# Reading an Antibody Interface on a Cupin Domain

The target was a cupin domain from Oscillospiraceae; cupins are a large protein family built around a small β-barrel. The binder was an antibody Fv, a heavy-chain and a light-chain variable domain. Nothing here was measured in the laboratory: the structures were computed, and each mutation was judged by how a structure prediction model scored the interface.

Target sequence: MPQRMTAEMVAASGVTCNHQEMENGERRFRLLGPDGSGYIRCENPGGPVWENSHLHHTTREFILVQQGPVICAVYRQGKAVLRLLETGDCFCPDPGVPHDLCMGAGAVVHAVKYGSCPAGDWAPSPELDMCVRKLSWEQALQLAEG

Starting design: VH: EVQLVQSGPELKKPGASVKVSCKASGYTFTDDYINWVRQAPGQGLEWMGWIYTGSAYTTYADDFKGRFVFSLDTSVSTAYLQISSLKAEDTAVYYCEREDDSSNWGQGTLVTVSS VL: DIQVTQSPSSLSASVGDRVTITCITSTDLATVLNWYQQKPGKVPKLLISGASTLQPGVPSRFSGSGSGTDFTLTISSLQPEDVATYYCLQNLAMPFTFGQGTKVEIK

Predicted starting complex, target first:
Amino acid sequence: MPQRMTAEMVAASGVTCNHQEMENGERRFRLLGPDGSGYIRCENPGGPVWENSHLHHTTREFILVQQGPVICAVYRQGKAVLRLLETGDCFCPDPGVPHDLCMGAGAVVHAVKYGSCPAGDWAPSPELDMCVRKLSWEQALQLAEG
Amino acid sequence: EVQLVQSGPELKKPGASVKVSCKASGYTFTDDYINWVRQAPGQGLEWMGWIYTGSAYTTYADDFKGRFVFSLDTSVSTAYLQISSLKAEDTAVYYCEREDDSSNWGQGTLVTVSS
Amino acid sequence: DIQVTQSPSSLSASVGDRVTITCITSTDLATVLNWYQQKPGKVPKLLISGASTLQPGVPSRFSGSGSGTDFTLTISSLQPEDVATYYCLQNLAMPFTFGQGTKVEIK
Repeated sequence: MPQRMTAEMVAASGVTCNHQEMENGERRFRLLGPDGSGYIRCENPGGPVWENSHLHHTTREFILVQQGPVICAVYRQGKAVLRLLETGDCFCPDPGVPHDLCMGAGAVVHAVKYGSCPAGDWAPSPELDMCVRKLSWEQALQLAEG
Repeated sequence: EVQLVQSGPELKKPGASVKVSCKASGYTFTDDYINWVRQAPGQGLEWMGWIYTGSAYTTYADDFKGRFVFSLDTSVSTAYLQISSLKAEDTAVYYCEREDDSSNWGQGTLVTVSS
Repeated sequence: DIQVTQSPSSLSASVGDRVTITCITSTDLATVLNWYQQKPGKVPKLLISGASTLQPGVPSRFSGSGSGTDFTLTISSLQPEDVATYYCLQNLAMPFTFGQGTKVEIK
């Protein structure tokens, strides 16, 4: 039988556990490796919410939708370009590309961070945030489908 | 209640500089966006750009890249618009505006540039 | 840049008339378009957000409709206090762009 890990065993593994309820109502369950790589499960138990718009300079990110719907956004030439993601879909923003997610009601996603993952690689994107924070789910959905 | 109070009218000569202030009250002045909007006499509204109060990151519309500079002093919850090398065509009312559900506008600052 | 074409540029109508103002855009906005009223000598005031959401305190004679590229502001029964210039704004994509305005007067 696999042994349950104690807090001491987790610390000795070099993996950091960071679980947090976010101000927007999401719950995030993070496992971060000592090389900066990581895994995050994001759960949205409430109604639709935007996450924080950001980019990574070198970190690669792979996002899998366990439970949709989710709308992803990338910033391009002064506007958000939106796409609807359903259960089973993936979203893979390239390094340097500002991106965000609008988590639909009850949505669950898994994010894997990999590649070169140096400290301080995360940056907010005020441009994308300004575009998307005003959008309701219905507006974002219409823009994603048009 | 949310208020944006702007500095008073300015009369300037071509080539001078001006700095318009926009003092915010009634909300937390961080993590927000302040737009600047120009209205020349008898003309329509023109979006100039915005400044993000969390980091002072700015975006300017193309016509306002160069002589127009947005800035902040977060210790006094104030946004600024500075216009350098003033030209007669800069004569206008300049508004600051907080983009949120209610859209709060400052009262406007008339800048007059004449020889 | 997203072009926003507002029409008419001015109009004159009688008290009680139905007034319509249109904005046509070069790009599908969904419903990301606001309407503002600017009375003479006053600052602009948001009337309608998201194409159709009436702001608190705005009289029910004002309504907005449209989605995509065609948007309409309607005043169902024009009142003397409605003398103003009306603007639409697209704030979906930077640079944000206002329509050129519609000046509404009473005959």

Residues are numbered sequentially along each chain, so the numbers may differ from standard antibody schemes.

In the modelled complex, the starting antibody sat on the helical segment near the target's C-terminal end, from P126 to L143, and reached over to strand residues around K79. Heavy-chain Y33, W50, Y52 and Y57 packed around target P126, E127 and M130. Heavy-chain D32 and E99 formed salt bridges with target R133 and K134. The light chain covered the other side, with T31 and S67 hydrogen-bonding to target Q139 and Q142, and the CDR-L3 residues N91 to F96 lying over K134, L143, K79, G78, E127 and M130.

In each round, a mutation was made in the best design so far, called the reference, and was kept only if the prediction improved.

## CDR-L1 and the first heavy-chain loops

Round 1 tested light-chain T31I. Given this mutation, the binder was predicted to bind the target much worse, and the reference stayed as it was. T31, in CDR-L1, had hydrogen-bonded to target Q139. Isoleucine is similar in size but has no polar group to offer that glutamine, which may be why it failed. The model gave no reliable placement for the variant, so its new contacts cannot be read.

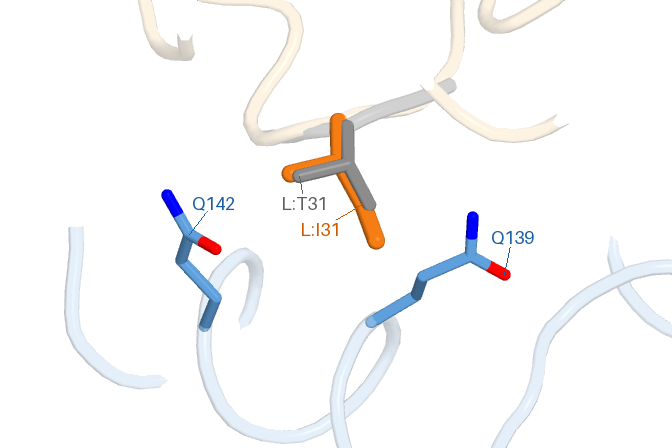
Light-chain T31I laid onto the earlier design's pose, with the old side chain in gray, the new one in orange, and target Q139 and Q142 in blue. Only one of the repeated predictions is pictured each time, with dashes for its possible hydrogen bonds; the text goes by what most predictions agree on, which may be fewer bonds.

Round 2 put a longer polar residue at the same position, light-chain T31Q. Honestly, this mutant looked like a large step backward by the model's estimate, and it was set aside. Glutamine can hydrogen-bond, so polarity alone was evidently not enough; its extra length may not have suited the space beside Q139. Again the modelled pose was too uncertain to show what replaced the original contact.

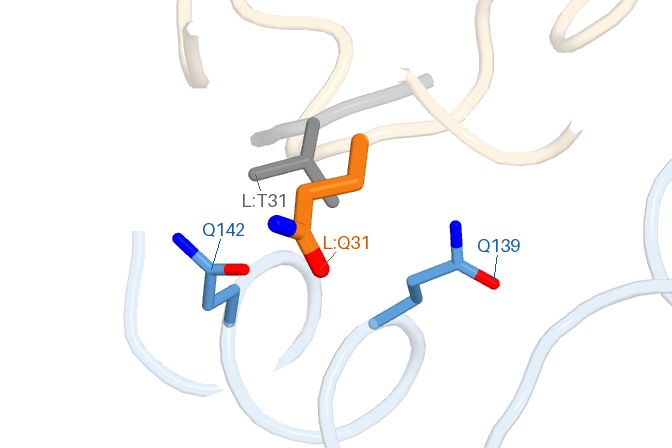
Light-chain T31Q, with target Q139 and Q142.

Round 3 moved to CDR-H1 and heavy-chain Y33F. With this mutation, predicted contact with the target should have persisted essentially unchanged, so the reference was retained. Y33 had packed on target P126, M130 and R133 and had hydrogen-bonded to D129 and to the backbone of P126. F33 kept the packing on P126 and M130 but lost both hydrogen bonds. The aromatic ring probably supplied most of this residue's value.

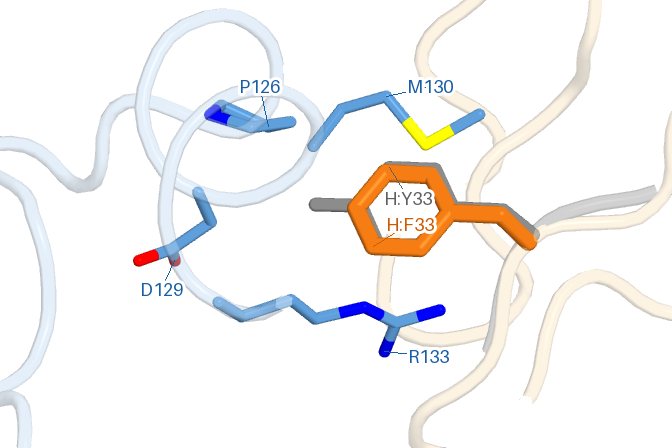
Heavy-chain Y33F, with target P126, D129, M130 and R133.

Round 4 tested heavy-chain A56G in CDR-H2. Against the target, the A56G form was predicted to perform on a par with the reference, which did not change. Neither A56 nor G56 made a steady contact with the target, so removing one methyl group took nothing from the interface.

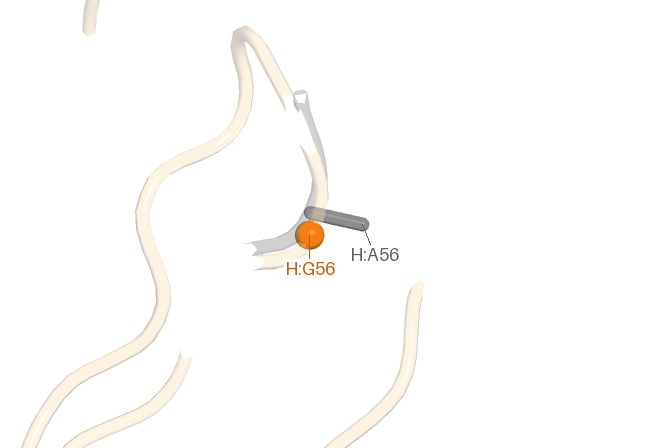
Heavy-chain A56G, with no target residue close enough to be drawn.

## The CDR-L3 tip and the CDR-H2 rim

Round 5 tested light-chain A93W. For this variant, binding to the target probably improved, according to the model, and A93W was carried forward. A93 had packed only on target K79. W93 covered K79, A80, C131 and L143, and its large aromatic surface plausibly accounts for the gain. Its neighbors shifted too: light-chain T27 gained a hydrogen bond to K79, D28 packed on L143 and A30 on Q139, while L92 lost its packing on L143 and M94 its packing on E127.

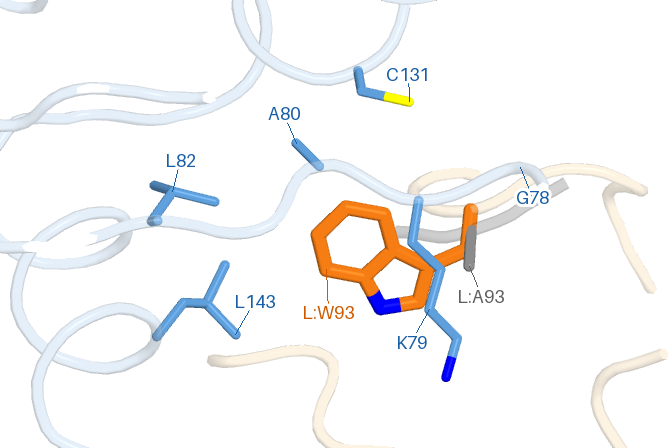
Light-chain A93W, with target G78, K79, A80, L82, C131 and L143.

Round 6 returned to CDR-H2 with heavy-chain Y57F. In comparison to the reference, the binder carrying Y57F showed a gain in predicted affinity for the target, and it became the new reference. Y57 had packed on target P126 and E127 and had hydrogen-bonded to E127. F57 kept the packing without the hydrogen bond, and heavy-chain Y33 also lost its hydrogen bond to D129. The contact list alone would not forecast a gain; perhaps the hydroxyl had cost more to bury than its hydrogen bond repaid.

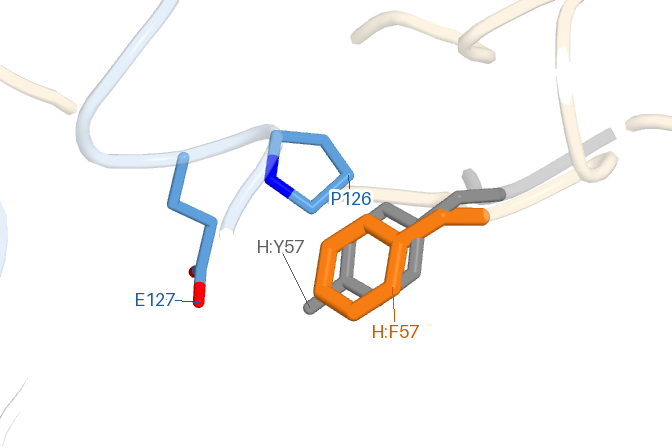
Heavy-chain Y57F, with target P126 and E127.

Round 7 tested heavy-chain S55W, two residues away. Given this mutation, the binder was expected to bind the target worse, and the reference stood. S55 had only grazed target P126, whereas W55 packed on both P124 and P126, and heavy-chain Y33 regained its hydrogen bond to D129. More contact therefore came with a poorer prediction. The contacts do not explain this, though so bulky a side chain may have strained its surroundings.

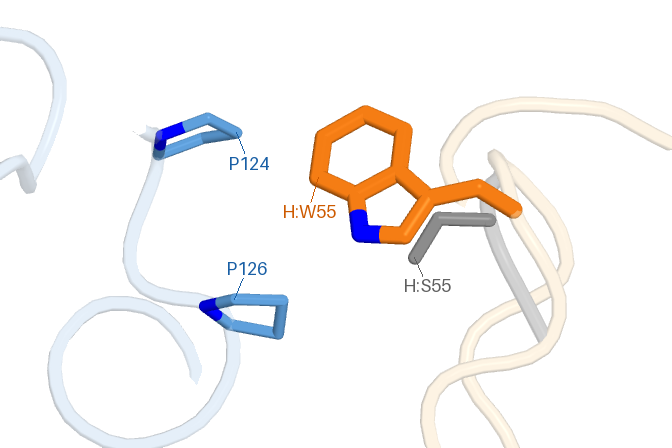
Heavy-chain S55W, with target P124 and P126.

Round 8 tested heavy-chain E99Y in CDR-H3. Honestly, this mutant looked like a large step backward in the prediction, and E99 was kept. E99 had packed on target M130 and formed a salt bridge with K134. Y99 still packed on M130 but carried no negative charge to pair with the lysine, the likeliest reason for the drop. On the light chain, D28 and W93 also lost their packing on L143, while L92 exchanged C131 for L143.

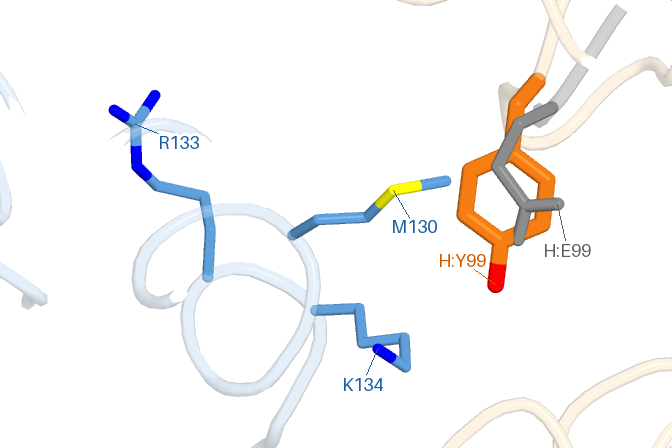
Heavy-chain E99Y, with target M130, R133 and K134.

## From CDR-L3 across to CDR-L1 and CDR-H2

Round 9 tested light-chain M94Y. With this mutation, contact with the target should have strengthened, by the model's reckoning, and M94Y joined the reference. M94 had packed on target G78 and M130 and shared a backbone-to-backbone hydrogen bond with G78. Y94 kept that bond, packed on Y75, G78, E127 and C131, and added a side-chain hydrogen bond to the backbone of E127. A residue both aromatic and polar appeared to suit this mixed surface. Nearby, heavy-chain T59 gained a hydrogen bond to E127, light-chain N91 packed on K134, and W93 exchanged L143 for L82; L92 lost its packing on C131.

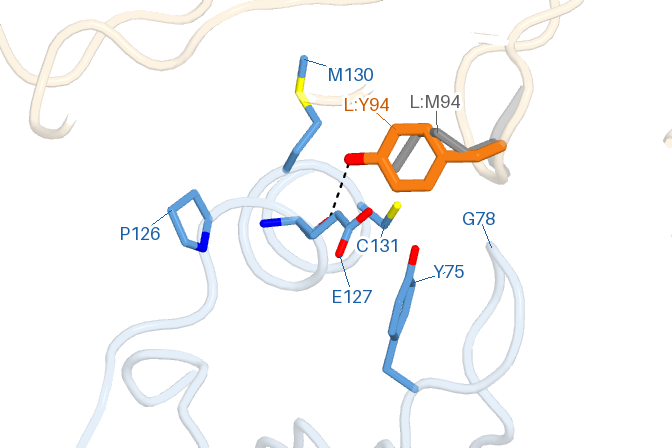
Light-chain M94Y, with target Y75, G78, P126, E127, M130 and C131.

Round 10 tested light-chain L29W in CDR-L1. Against the target, the L29W form was predicted to perform far worse than the reference, and it was dropped. L29 had only brushed target L143. Tryptophan is much larger, and the loop may not have had room for it. The model did not settle on a trustworthy pose, so the new contacts remain unknown.

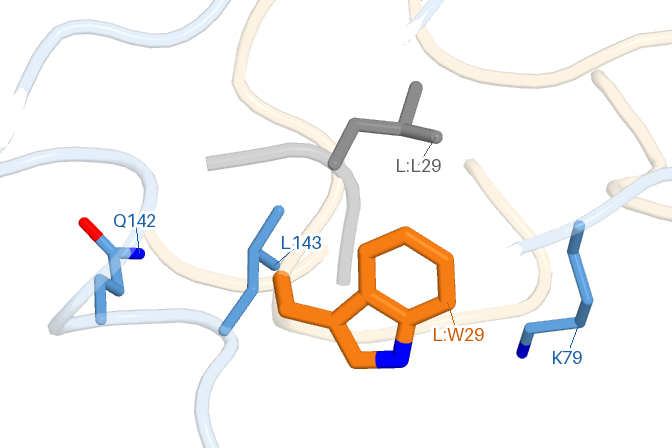
Light-chain L29W laid onto the earlier design's pose, with target K79, Q142 and L143.

Round 11 tested heavy-chain T59Y in CDR-H2. For this variant, predicted binding to the target probably persisted unchanged, and the reference kept T59. T59 had hydrogen-bonded to target E127. Y59 lost that bond and made only marginal contact with Y75, G78 and E127. The hydrogen bond therefore seemed to contribute little to the prediction, and the larger ring did not find a firm surface of its own.

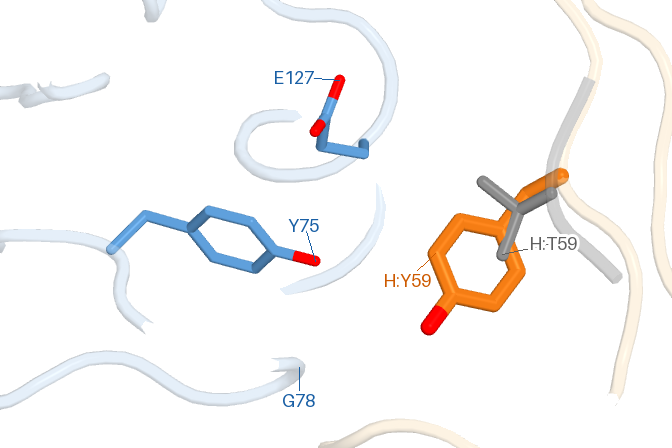
Heavy-chain T59Y, with target Y75, G78 and E127.

Round 12 tested light-chain F96Y in CDR-L3. In comparison to the reference, the binder carrying F96Y showed no real change in predicted affinity for the target, so F96 remained. F96 had packed on target M130; Y96 hydrogen-bonded to K134 instead. One kind of contact probably offset the other. Meanwhile, light-chain N91 lost its packing on K134, and W93 packed on L143 rather than L82.

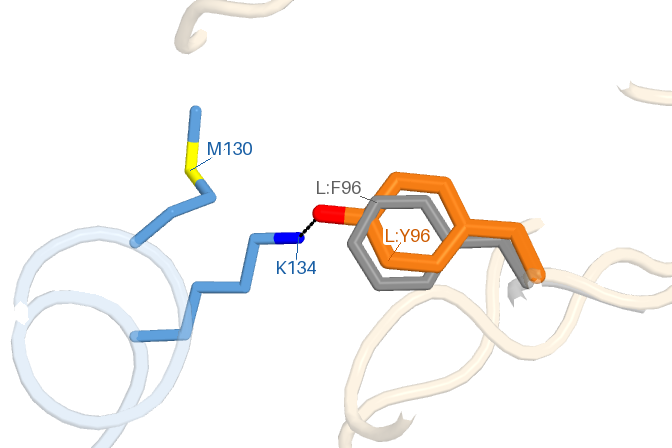
Light-chain F96Y, with target M130 and K134.

## CDR-H3, CDR-L3 and CDR-H1

Round 13 tested heavy-chain D100N, next to E99. Given this mutation, the binder would likely bind the target no differently, the model suggested, and the reference was unaltered. Neither D100 nor N100 held a steady contact with the target. The negative charge lost here was evidently not one the interface relied on, unlike the charge at E99.

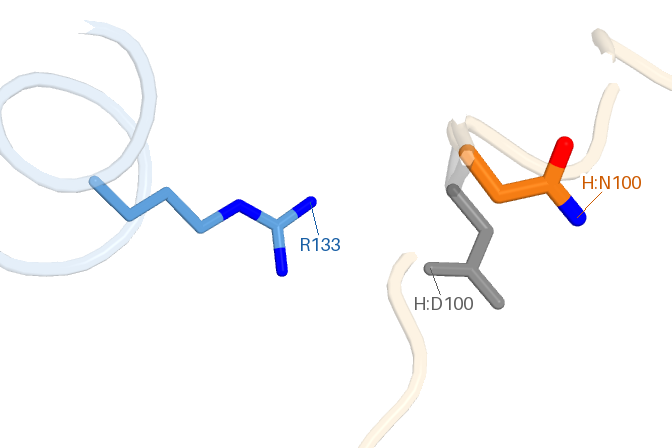
Heavy-chain D100N, with target R133.

Round 14 went back to position 94 with light-chain Y94I. Honestly, this mutant looked like a large step backward in the computed ranking, and Y94 stayed. I94 kept the backbone hydrogen bond with target G78 and the packing on E127 and C131, but it lost the packing on Y75 and G78 and the side-chain hydrogen bond to the backbone of E127. Isoleucine has neither ring nor hydroxyl, which probably explains the loss. A new salt bridge between heavy-chain D31 and target R133 did not make up for it.

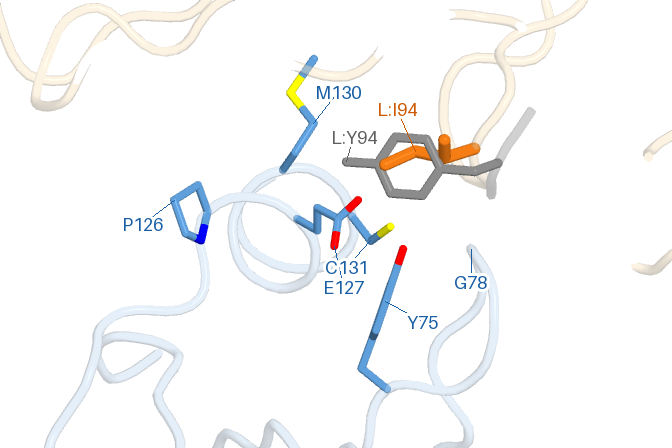
Light-chain Y94I, with target Y75, G78, P126, E127, M130 and C131.

Round 15 tested light-chain Y94W at the same position. With this mutation, contact with the target should have weakened greatly, the model indicated, and the reference was kept. W94 retained the backbone hydrogen bond with target G78 and packed on G78, but its contacts with Y75, E127 and C131 were gone. Heavy-chain T59 also lost its hydrogen bond to E127. An aromatic ring alone was not enough here; tryptophan's larger shape probably fitted less well.

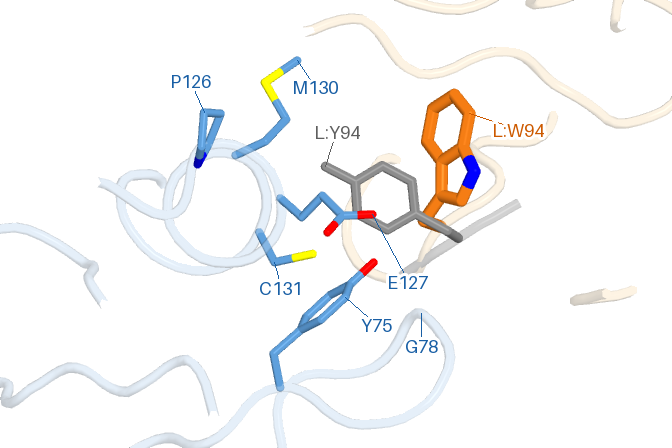
Light-chain Y94W, with target Y75, G78, P126, E127, M130 and C131.

Round 16 tested heavy-chain Y33R in CDR-H1. Against the target, the Y33R form was predicted to perform far worse than the reference, and it was rejected. Y33 had packed on target P126, M130 and R133 and hydrogen-bonded to the backbone of P126. R33 packed only on M130, hydrogen-bonded to that residue's backbone, and brought a positive charge close to K134. Repulsion between like charges, together with the lost ring, is a plausible cause.

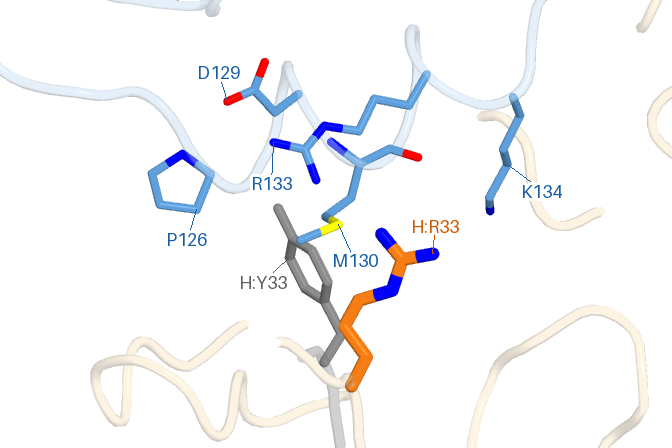
Heavy-chain Y33R, with target P126, D129, M130, R133 and K134.

## The resulting design

The best design carried three mutations: light-chain A93W, heavy-chain Y57F and light-chain M94Y. It was predicted to be far better than the starting design, with a confidently modelled interface.

Final design: VH: EVQLVQSGPELKKPGASVKVSCKASGYTFTDDYINWVRQAPGQGLEWMGWIYTGSAFTTYADDFKGRFVFSLDTSVSTAYLQISSLKAEDTAVYYCEREDDSSNWGQGTLVTVSS VL: DIQVTQSPSSLSASVGDRVTITCITSTDLATVLNWYQQKPGKVPKLLISGASTLQPGVPSRFSGSGSGTDFTLTISSLQPEDVATYYCLQNLWYPFTFGQGTKVEIK

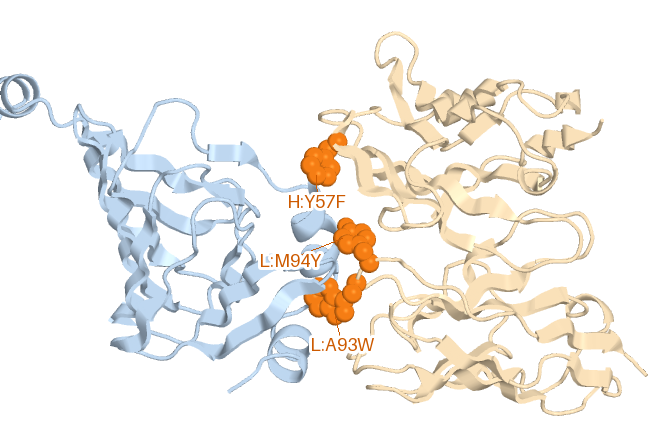
The whole final complex, with the target in pale blue, the binder in pale orange, and the side chains that differ from the start as orange spheres.

## What this target wants from a binder

The predictions favor broad aromatic contact in CDR-L3. At light-chain 93, tryptophan outdid alanine by spreading over K79 and its neighbors. At light-chain 94, tyrosine did better than methionine, isoleucine or tryptophan, so ring, hydroxyl and size all seem to matter there.

On the heavy chain, position 33 favors an uncharged aromatic residue: tyrosine and phenylalanine ranked alike, while arginine, near K134, fared far worse. Position 57 favors phenylalanine over tyrosine against P126 and E127. At position 99, the predictions favor keeping glutamate, whose negative charge answers K134.

In CDR-L1, they favor leaving T31 and L29 alone, since every replacement tried was heavily penalized, although the uncertain poses leave the reasons open. Tryptophan at heavy-chain 55 is also best avoided, even though it adds contacts. Heavy-chain 56, 59 and 100 and light-chain 96 tolerated the single changes tried, so they offer freedom more than gain. Heavy-chain W50 and Y52 and light-chain S67 also touch the target in the model, but they were never varied, so their importance remains untested.